Interviewer: How does a binder grip a helical surface where greasy side chains, which favor burial, sit among charges that need water or a partner? That is the problem posed by this site on the Eikenella cell division protein ZapA.

The target sequence is: MDSIDIFIDSYLDISFRAMTREGITDDDCDNLINSLSVVKGEYQDKDCIPKKLVNVFIDMLLYLWHCLEQQENIYNNIEQANKLKYLVNQLQYIASSMTAS

The starting nanobody, numbered sequentially along its chain, is: QVQLVESGGGLVQTGDSLRLSCAASGRTSSIAHMGWFRQAPGKERELVAAIMISSGKLYYADFAKGRFTISRDNAKNMLYLRMSSLKPEDTAVYYCAAFSFISSPDFIGFEAYWGQGTQVTVSS

Folding the sequences together gives this model.
């Protein structure tokens, strides 16, 4: 069970709940952010990134932003919207820093 | 292209147990999550419990923890919800749902398939 598989597993779980009225928890956010940070640490000195991680990155930020808009505009849940905004910002930063070099 | 059929609902008394079943058929290979939702009169539909198909990871809403158990039989394409210690506030139509993640030019997100629902009524 490698670090990318741990991150993808966490993302698949959270991406589902982010679209429900029930939403996600602070622990969900911390776990996902930490799992991607671990992947960054393992890959920061490498010239390549596996396709399975790239596949997640292609959709991840756009999809989570759509969930944010749904929480705010449809469910009127500002707390969830703010939580998703924080999550998106953190994931974007990690992914960008990981792929820039 | 996924068909879901619920069964097992009914009228029960406070404290009783009840098991709901959901038979899935059709193009089930693309399903990423399955779960149970419920909708009481005048309320929004809410998630009760879910399974992530790839890992078997489970989720329970706070009101369901300790009282409800979700399970799946892969061989039979069956999803179950065992409800115990039922309360009048558990009265609702219970829906089986299946979700596929779609990434296409027109849509990125979960496509949902819903059963017709099964009524659970808990009397005091």
């Amino acid at each position: 069970m490698d670090s990318i598989d741990i991150f993808i597993d966490s993302y698949l779980d959270i991406s589902f709940r982010a679209m429900t009225r029930e939403g996600i928890t602070d622990d969900d956010c911390d776990n996902l952010i930490n799992s991607l940070s671990v992947v960054k640490g393992e890959y920061q000195d490498k010239d390549c990134i596996p396709k399975k991680l790239v596949n997640v990155f292609i959709d991840m930020l756009l999809y989570l932003w759509h969930c944010l808009e749904q929480q705010e505009n449809i469910y009127n849940n500002i707390e969830q919207a703010n939580k998703l905004k924080y999550l998106v910002n953190q994931l974007q930063y990690i992914a960008s820093s990981m792929t820039a070099s | 292209q996924v068909q879901l059929v619920e069964s097992g609902g009914g009228l029960v008394q406070t404290g009783d147990s009840l098991r709901l079943s959901c038979a899935a058929s059709g193009r089930t290979s693309s399903i990423a999550h399955m779960g149970w939702f419920r909708q009481a009169p005048g309320k929004e539909r809410e998630l009760v419990a879910a399974i992530m198909i790839s890992s078997g990871k489970l989720y329970y809403a706070d009101f369901a923890k300790g009282r409800f158990t979700i399970s799946r039989d892969n061989a039979k394409n069956m999803l179950y919800l065992r409800m115990s210690s039922l309360k009048p506030e558990d009265t609702a139509v219970y829906y089986c749902a299946a979700f596929s993640f779609i990434s296409s030019p027109d849509f990125i997100g979960f496509e949902a398939y819903w059963g017709q629902g099964t009524q659970v009524t808990v009397s005091s």

Designer: The structures and binding effects here are all computed, not measured. Initially, the nanobody's CDR3 loop covers the target's F16, M19 and Y63, CDR2 meets its L12, D13 and R17, and CDR1 reaches its L12 and F16.

Interviewer: Is predicted binding lower or higher after M52N/K57V/Y59E?

Designer: Much lower. These CDR2 positions originally pack against the target's L12, D13 and R17, with the lysine forming a salt bridge to D13. Valine cannot supply that charge, but without a reliable pose, any explanation is tentative.

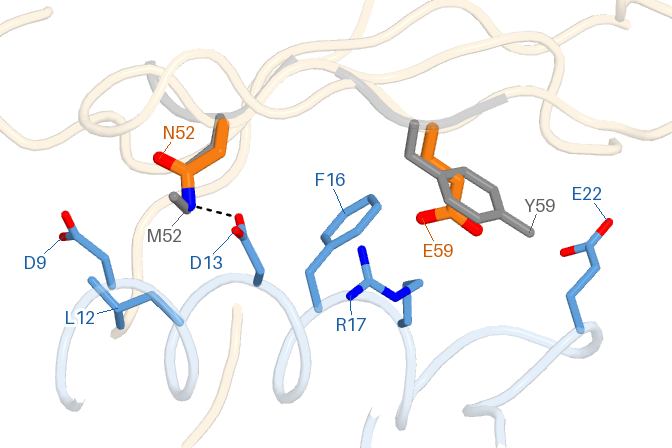
Y59E and M52N near target L12, D13 and R17, with old side chains gray, new ones orange and target residues blue. In every panel, a dashed line is a polar contact in that particular model; the discussion ignores those that don't recur across predictions.

Interviewer: F101L/G109S/F110I: gain, loss or wash?

Designer: A large predicted loss. In CDR3, L101 keeps the target's Y63 and adds L12, while S109 makes no lasting contact. I110 holds the target's M19 and Y63 but releases S15 and F16, suggesting it covers this patch less well than a ring.

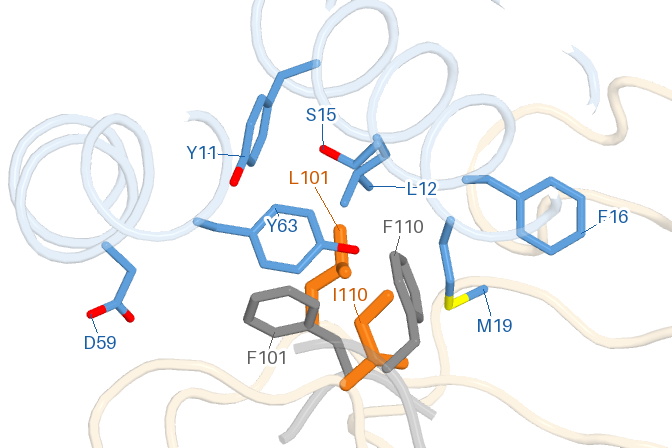
F110I and F101L near target L12, F16, M19 and Y63.

Interviewer: Does binding go down with M52Y alone?

Designer: Yes, the prediction drops sharply. Flexible methionine fits against the target's L12 and D13, where a rigid ring may lack room. The variant has no dependable pose to confirm that.

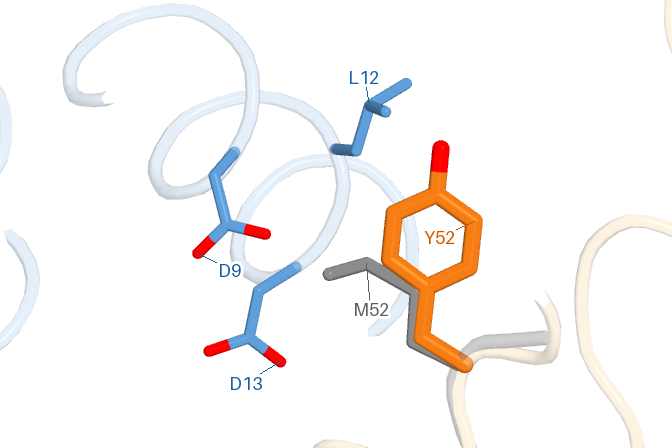
M52Y overlaid on the earlier pose, beside target D9, L12 and D13.

Interviewer: How does A50M/S54L/F99W rank against the current lead?

Designer: Far below it in predicted binding. Originally, binder A50 touches the target's F16, S54 grazes L12, and F99 contacts F16 and M19. All three grow, so crowding is plausible, though no convincing pose emerges.

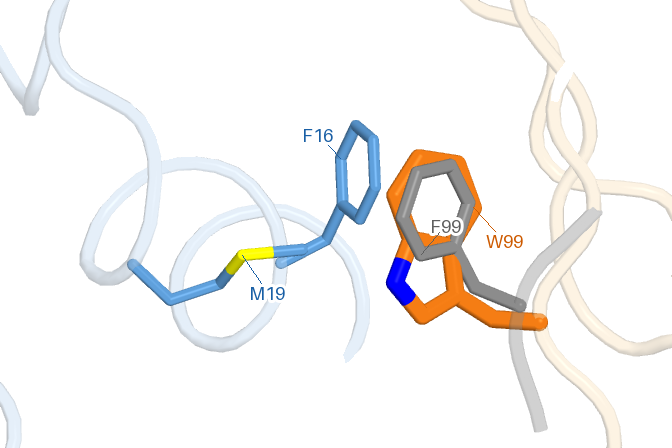
F99W overlaid on the earlier pose, beside target F16 and M19.

Interviewer: What happens with S55R/Y59Q/I108V?

Designer: Predicted binding falls steeply. R55 gains a salt bridge to the target's D13, Q59 trades R17 for F16, T20 and E22, and V108 moves from D59 to L62. The pose shifts, breaking binder E44's salt bridge to target R21, so the new contacts apparently fail to compensate.

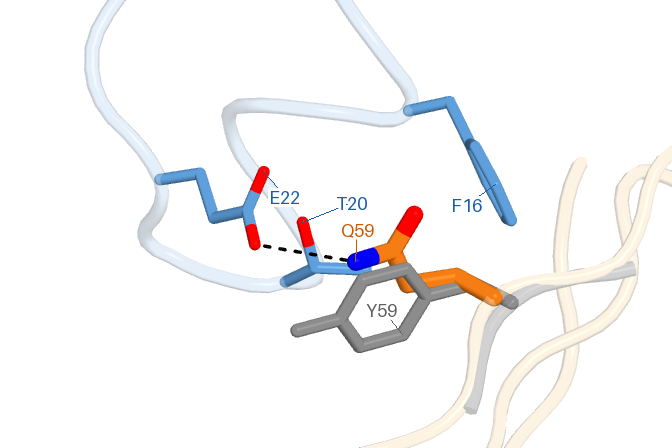
Y59Q near target F16, T20 and E22, with the old binder overlaid on the new pose.

Interviewer: Lower or higher after K57R/F99P/G109K?

Designer: Far lower, by prediction. R57 bridges the target's D13 and now E22, but approaches its positive R17. P99 keeps the target's M19 while losing F16, and K109 finds no steady partner. The pose also moves, obscuring which mutation matters most.

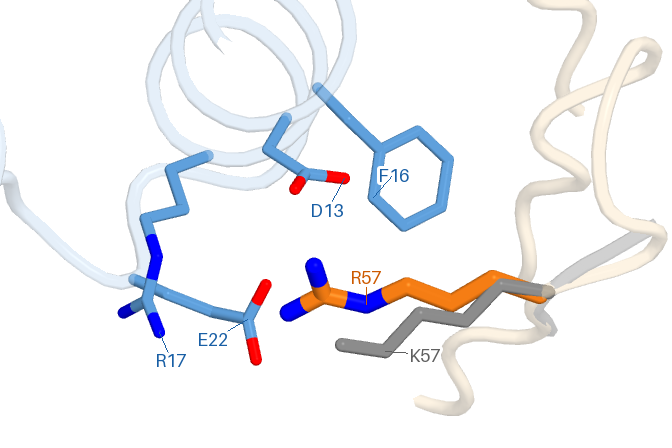
K57R near target D13, R17 and E22, with the old binder overlaid on the new pose.

Interviewer: Gain, loss or wash for H33F/M52L/I108P?

Designer: A heavy computed loss. F33 packs against the target's L12 and F16, L52 keeps L12 but drops D13, and P108 leaves D59. Binder S103 also loses its hydrogen bond to that aspartate, perhaps because proline reshapes CDR3.

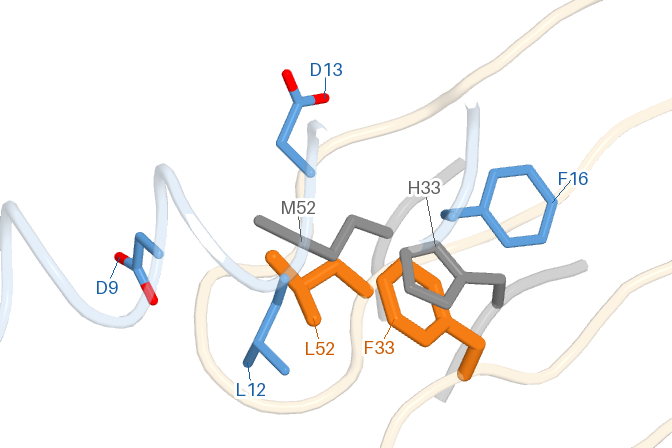
H33F and M52L near target L12, D13 and F16.

Interviewer: Does A32S/S100G/I102S reduce binding?

Designer: No, the prediction stays about level, so the current lead stands. None of these positions starts with a stable contact, and only S32 acquires one, with the target's L12. Added packing elsewhere may offset binder S103's lost hydrogen bond.

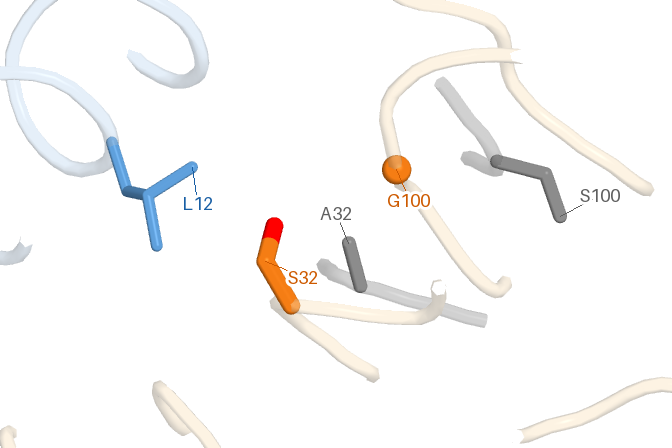
A32S and S100G with target L12.

Interviewer: Where does M52R/K57N/F110V rank?

Designer: Far below the current lead in modelled binding. It replaces the methionine against target L12, the lysine paired with target D13, and the ring over target F16 and M19. With no trustworthy pose, their effects cannot be separated.

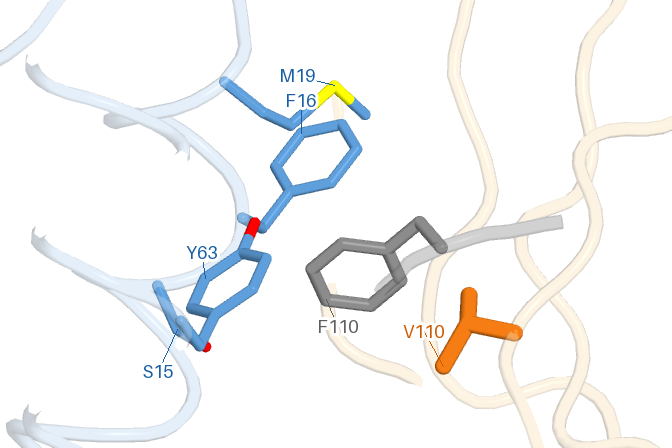
F110V overlaid on the earlier pose, beside target F16, M19 and Y63.

Interviewer: And if we introduce just F110W?

Designer: Predicted binding stays put, and phenylalanine remains. Tryptophan preserves the old contacts, reaches the target's L12 and hydrogen-bonds to its S15. The larger ring seems tolerated, but these contacts don't explain why it brings no gain.

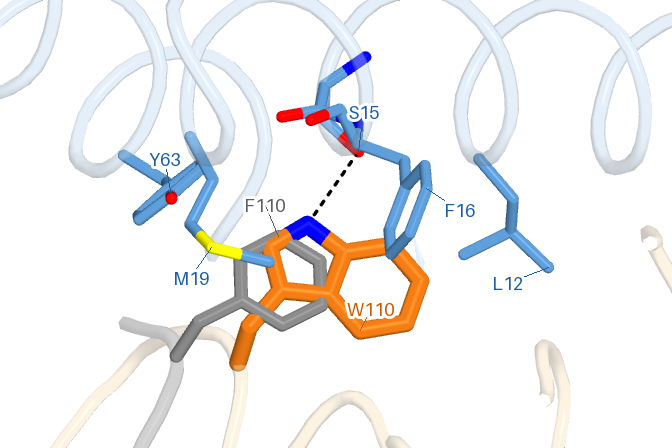
F110W among target L12, S15, F16, M19 and Y63.

Interviewer: Is binding lower or higher with F99D/F101Y/I108V?

Designer: It is predicted to be much lower. These CDR3 positions originally touch the target's F16, M19, Y63 and D59. Burying aspartate against the greasy F16 and M19 should be costly, although the pose is too uncertain to tell.

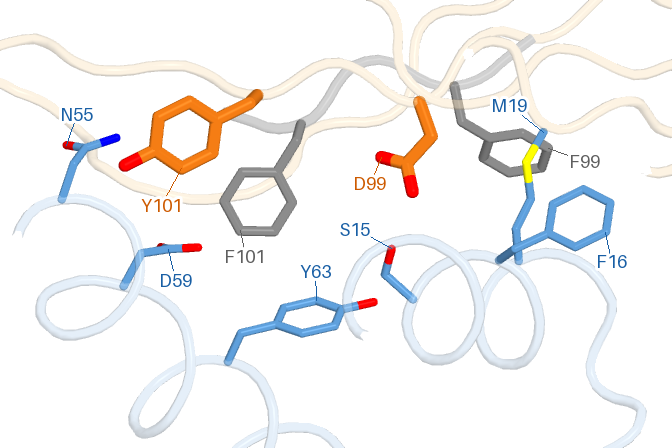
F101Y and F99D near target F16, M19 and Y63.

Interviewer: S55Q/I108G/F110V: gain, loss or wash?

Designer: A major predicted loss. Q55 still only brushes the target's D9, and G108 swaps D59 packing for a backbone hydrogen bond to H66. V110 touches the target's Y63 and H66, abandoning S15, F16 and M19 as the pose shifts. Smaller side chains may anchor CDR3 poorly.

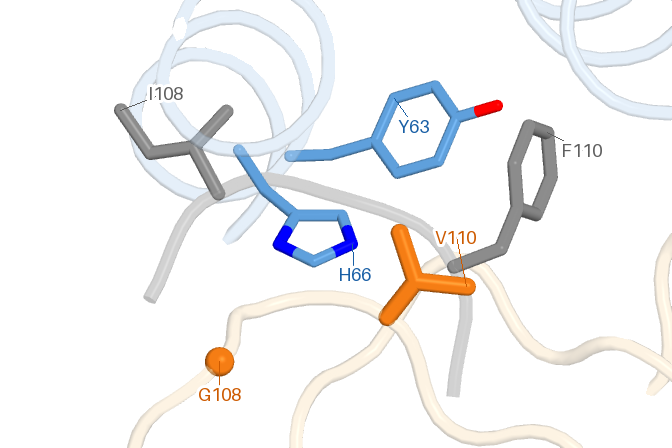
F110V and I108G near target Y63 and H66, with the old binder overlaid on the new pose.

Interviewer: Does F99V by itself lower binding?

Designer: Yes, greatly, in the prediction. Valine retains the target's M19 but loses F16, while contacts with target D13, R17 and R21 also disappear. The phenylalanine probably helps seat the whole interface.

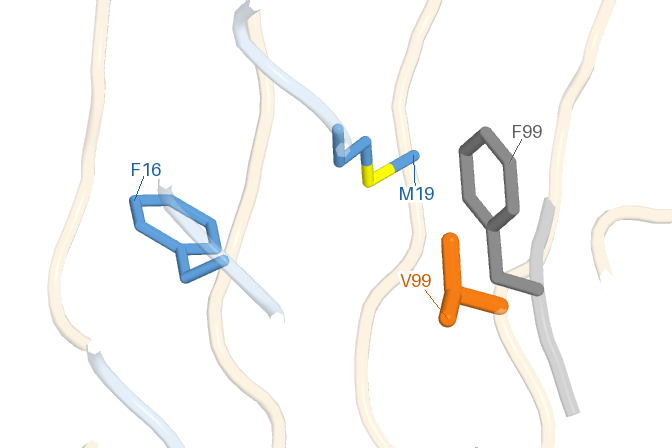
F99V beside target F16 and M19.

Interviewer: How does S54V/Y59F/F99L compare with the current lead?

Designer: Its predicted binding is far weaker. The mutations remove hydroxyls near the target's L12 and R17, and the ring against its F16. That ring is a suspect given F99V, but no credible pose is available.

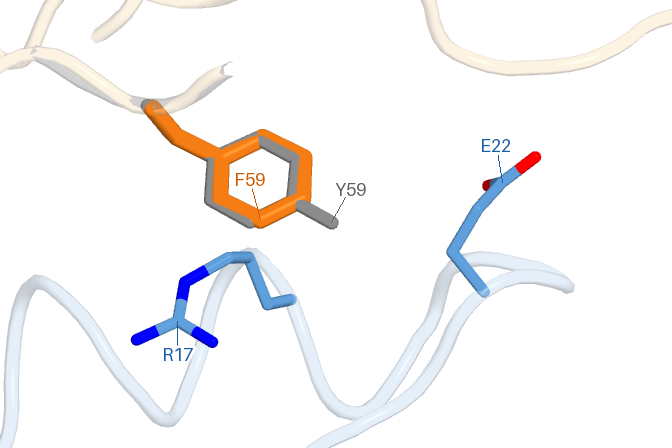
Y59F overlaid on the earlier pose, near target R17 and E22.

Interviewer: What follows from H33T/F101M/F110N?

Designer: Computed binding decreases sharply. Three rings that cover the target's F16, M19 and Y63 vanish together, two replaced by small polar groups. That plausibly undermines hydrophobic packing, though the binder's placement is unresolved.

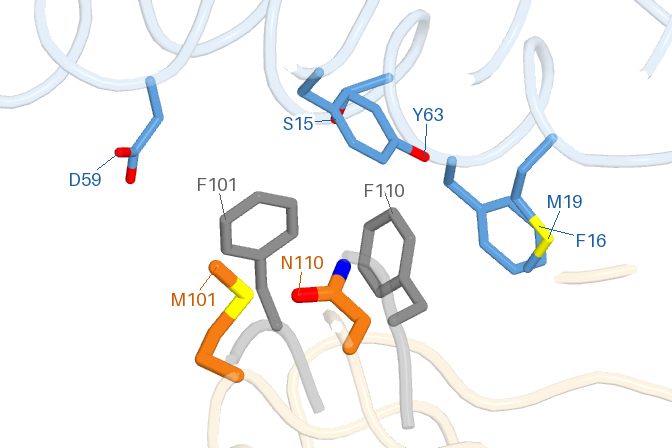
F110N and F101M overlaid on the earlier pose, near target F16, M19 and Y63.

Interviewer: Lower or higher with H33F alone?

Designer: Higher, by prediction, making it the current lead. Histidine's hydrogen bond to the target's L12 backbone gives way to packing on L12, while F16 contact persists. A nonpolar side chain apparently suits these neighbors. The earlier H33F/M52L/I108P loss therefore likely involves the other mutations.

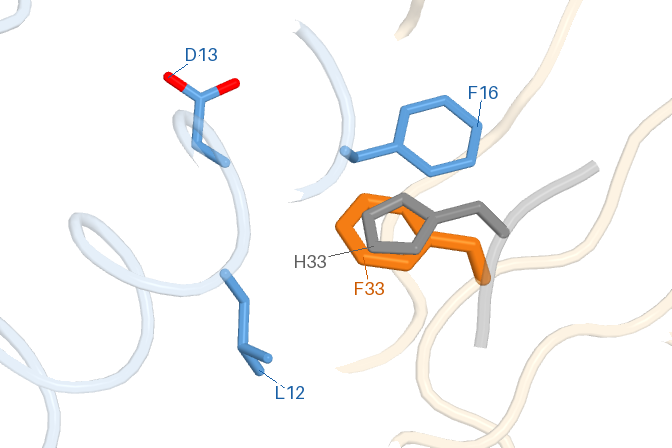
H33F beside target L12 and F16.

Interviewer: Adding A32K/S100R/F101W: gain, loss or wash?

Designer: A predicted gain, and all three carry forward. W101 extends from the target's Y63 to Y11, whereas K32 only skims L12 and R100 has no stable contact. Broader aromatic packing is a plausible cause, but no variant isolates it.

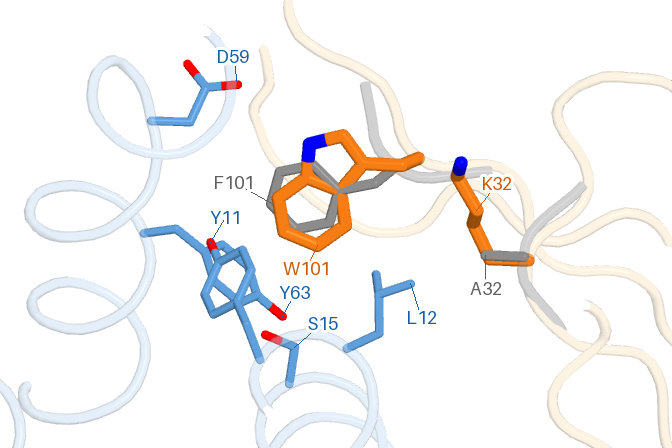
F101W and A32K near target Y11, L12 and Y63.

Interviewer: Does binding then go down with K32D/F33V/A50R?

Designer: No, the prediction goes up, and this becomes the current lead. R50 keeps the target's F16 and forms salt bridges with D13 and E22, despite the positive R17 nearby. V33 holds only the target's F16, while D32 packs against L12. Charge pairing may help, perhaps with valine making room, but the credit is shared.

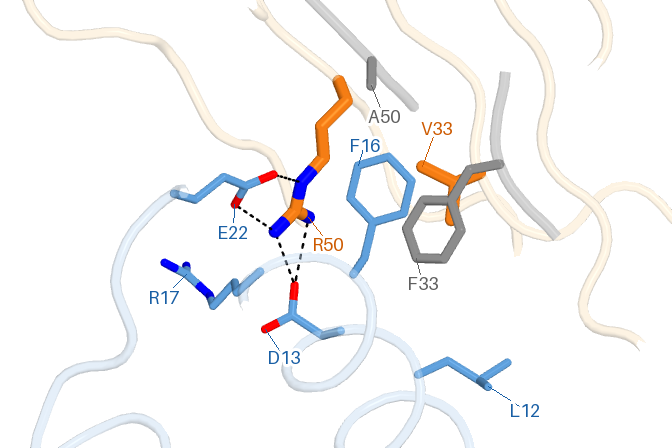
A50R and F33V near target D13, F16, R17 and E22.

Interviewer: Where does S55N/W101F/F110L rank?

Designer: Far below the current lead in predicted binding. Binder N55 preserves the hydrogen bond to the target's D9. F101 gains the target's F16 but loses Y11, and L110 gives up L12 and S15. Reduced aromatic coverage may be responsible.

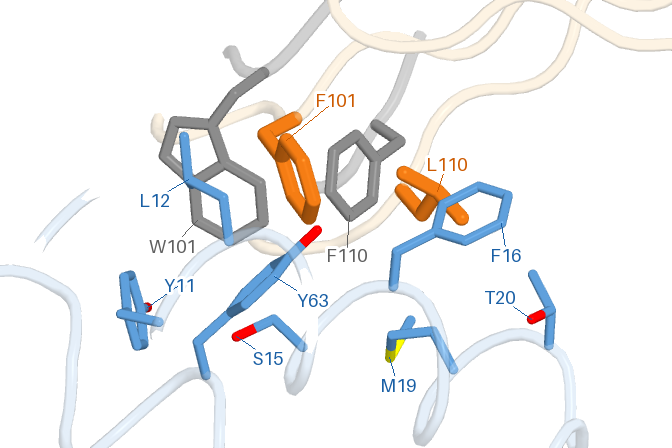
W101F and F110L near target Y11, L12, S15 and F16.

Interviewer: Which design is best overall?

Designer: The one carrying A32D/H33V/A50R/S100R/F101W, which is predicted to bind far better than the start, with a confidently modelled interface.

Its sequence is: QVQLVESGGGLVQTGDSLRLSCAASGRTSSIDVMGWFRQAPGKERELVARIMISSGKLYYADFAKGRFTISRDNAKNMLYLRMSSLKPEDTAVYYCAAFRWISSPDFIGFEAYWGQGTQVTVSS

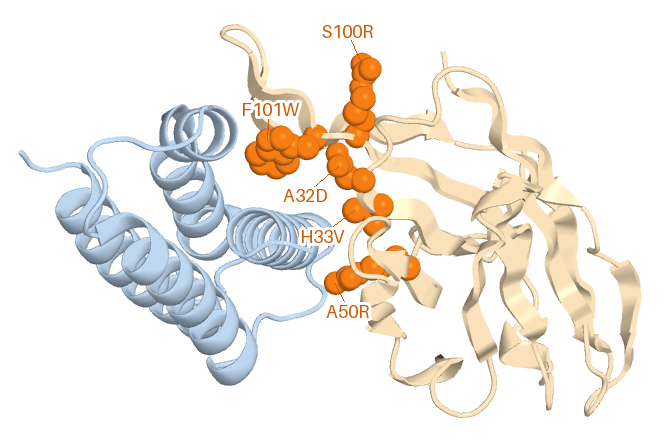
The final complex, with the target pale blue, the binder pale orange and mutated side chains as orange spheres.

Interviewer: So what does this target want?

Designer: The predictions favor aromatic cover over its Y11, L12, F16, M19 and Y63, supplied by binder F99, W101 and phenylalanine or tryptophan at 110. They also favor a nonpolar residue at binder position 33 and flexible M52 against target L12.

Around that core, the best design pairs R50 with target D13 and E22, K57 with D13, and serines 55 and 103 with D9 and D59, though these contributions are not isolated.

The clearest things to avoid are valine at binder position 99 and tyrosine at 52. Every variant that replaces F99 or shrinks F110 fares far worse, and extra salt bridges do not rescue those whose pose shifts.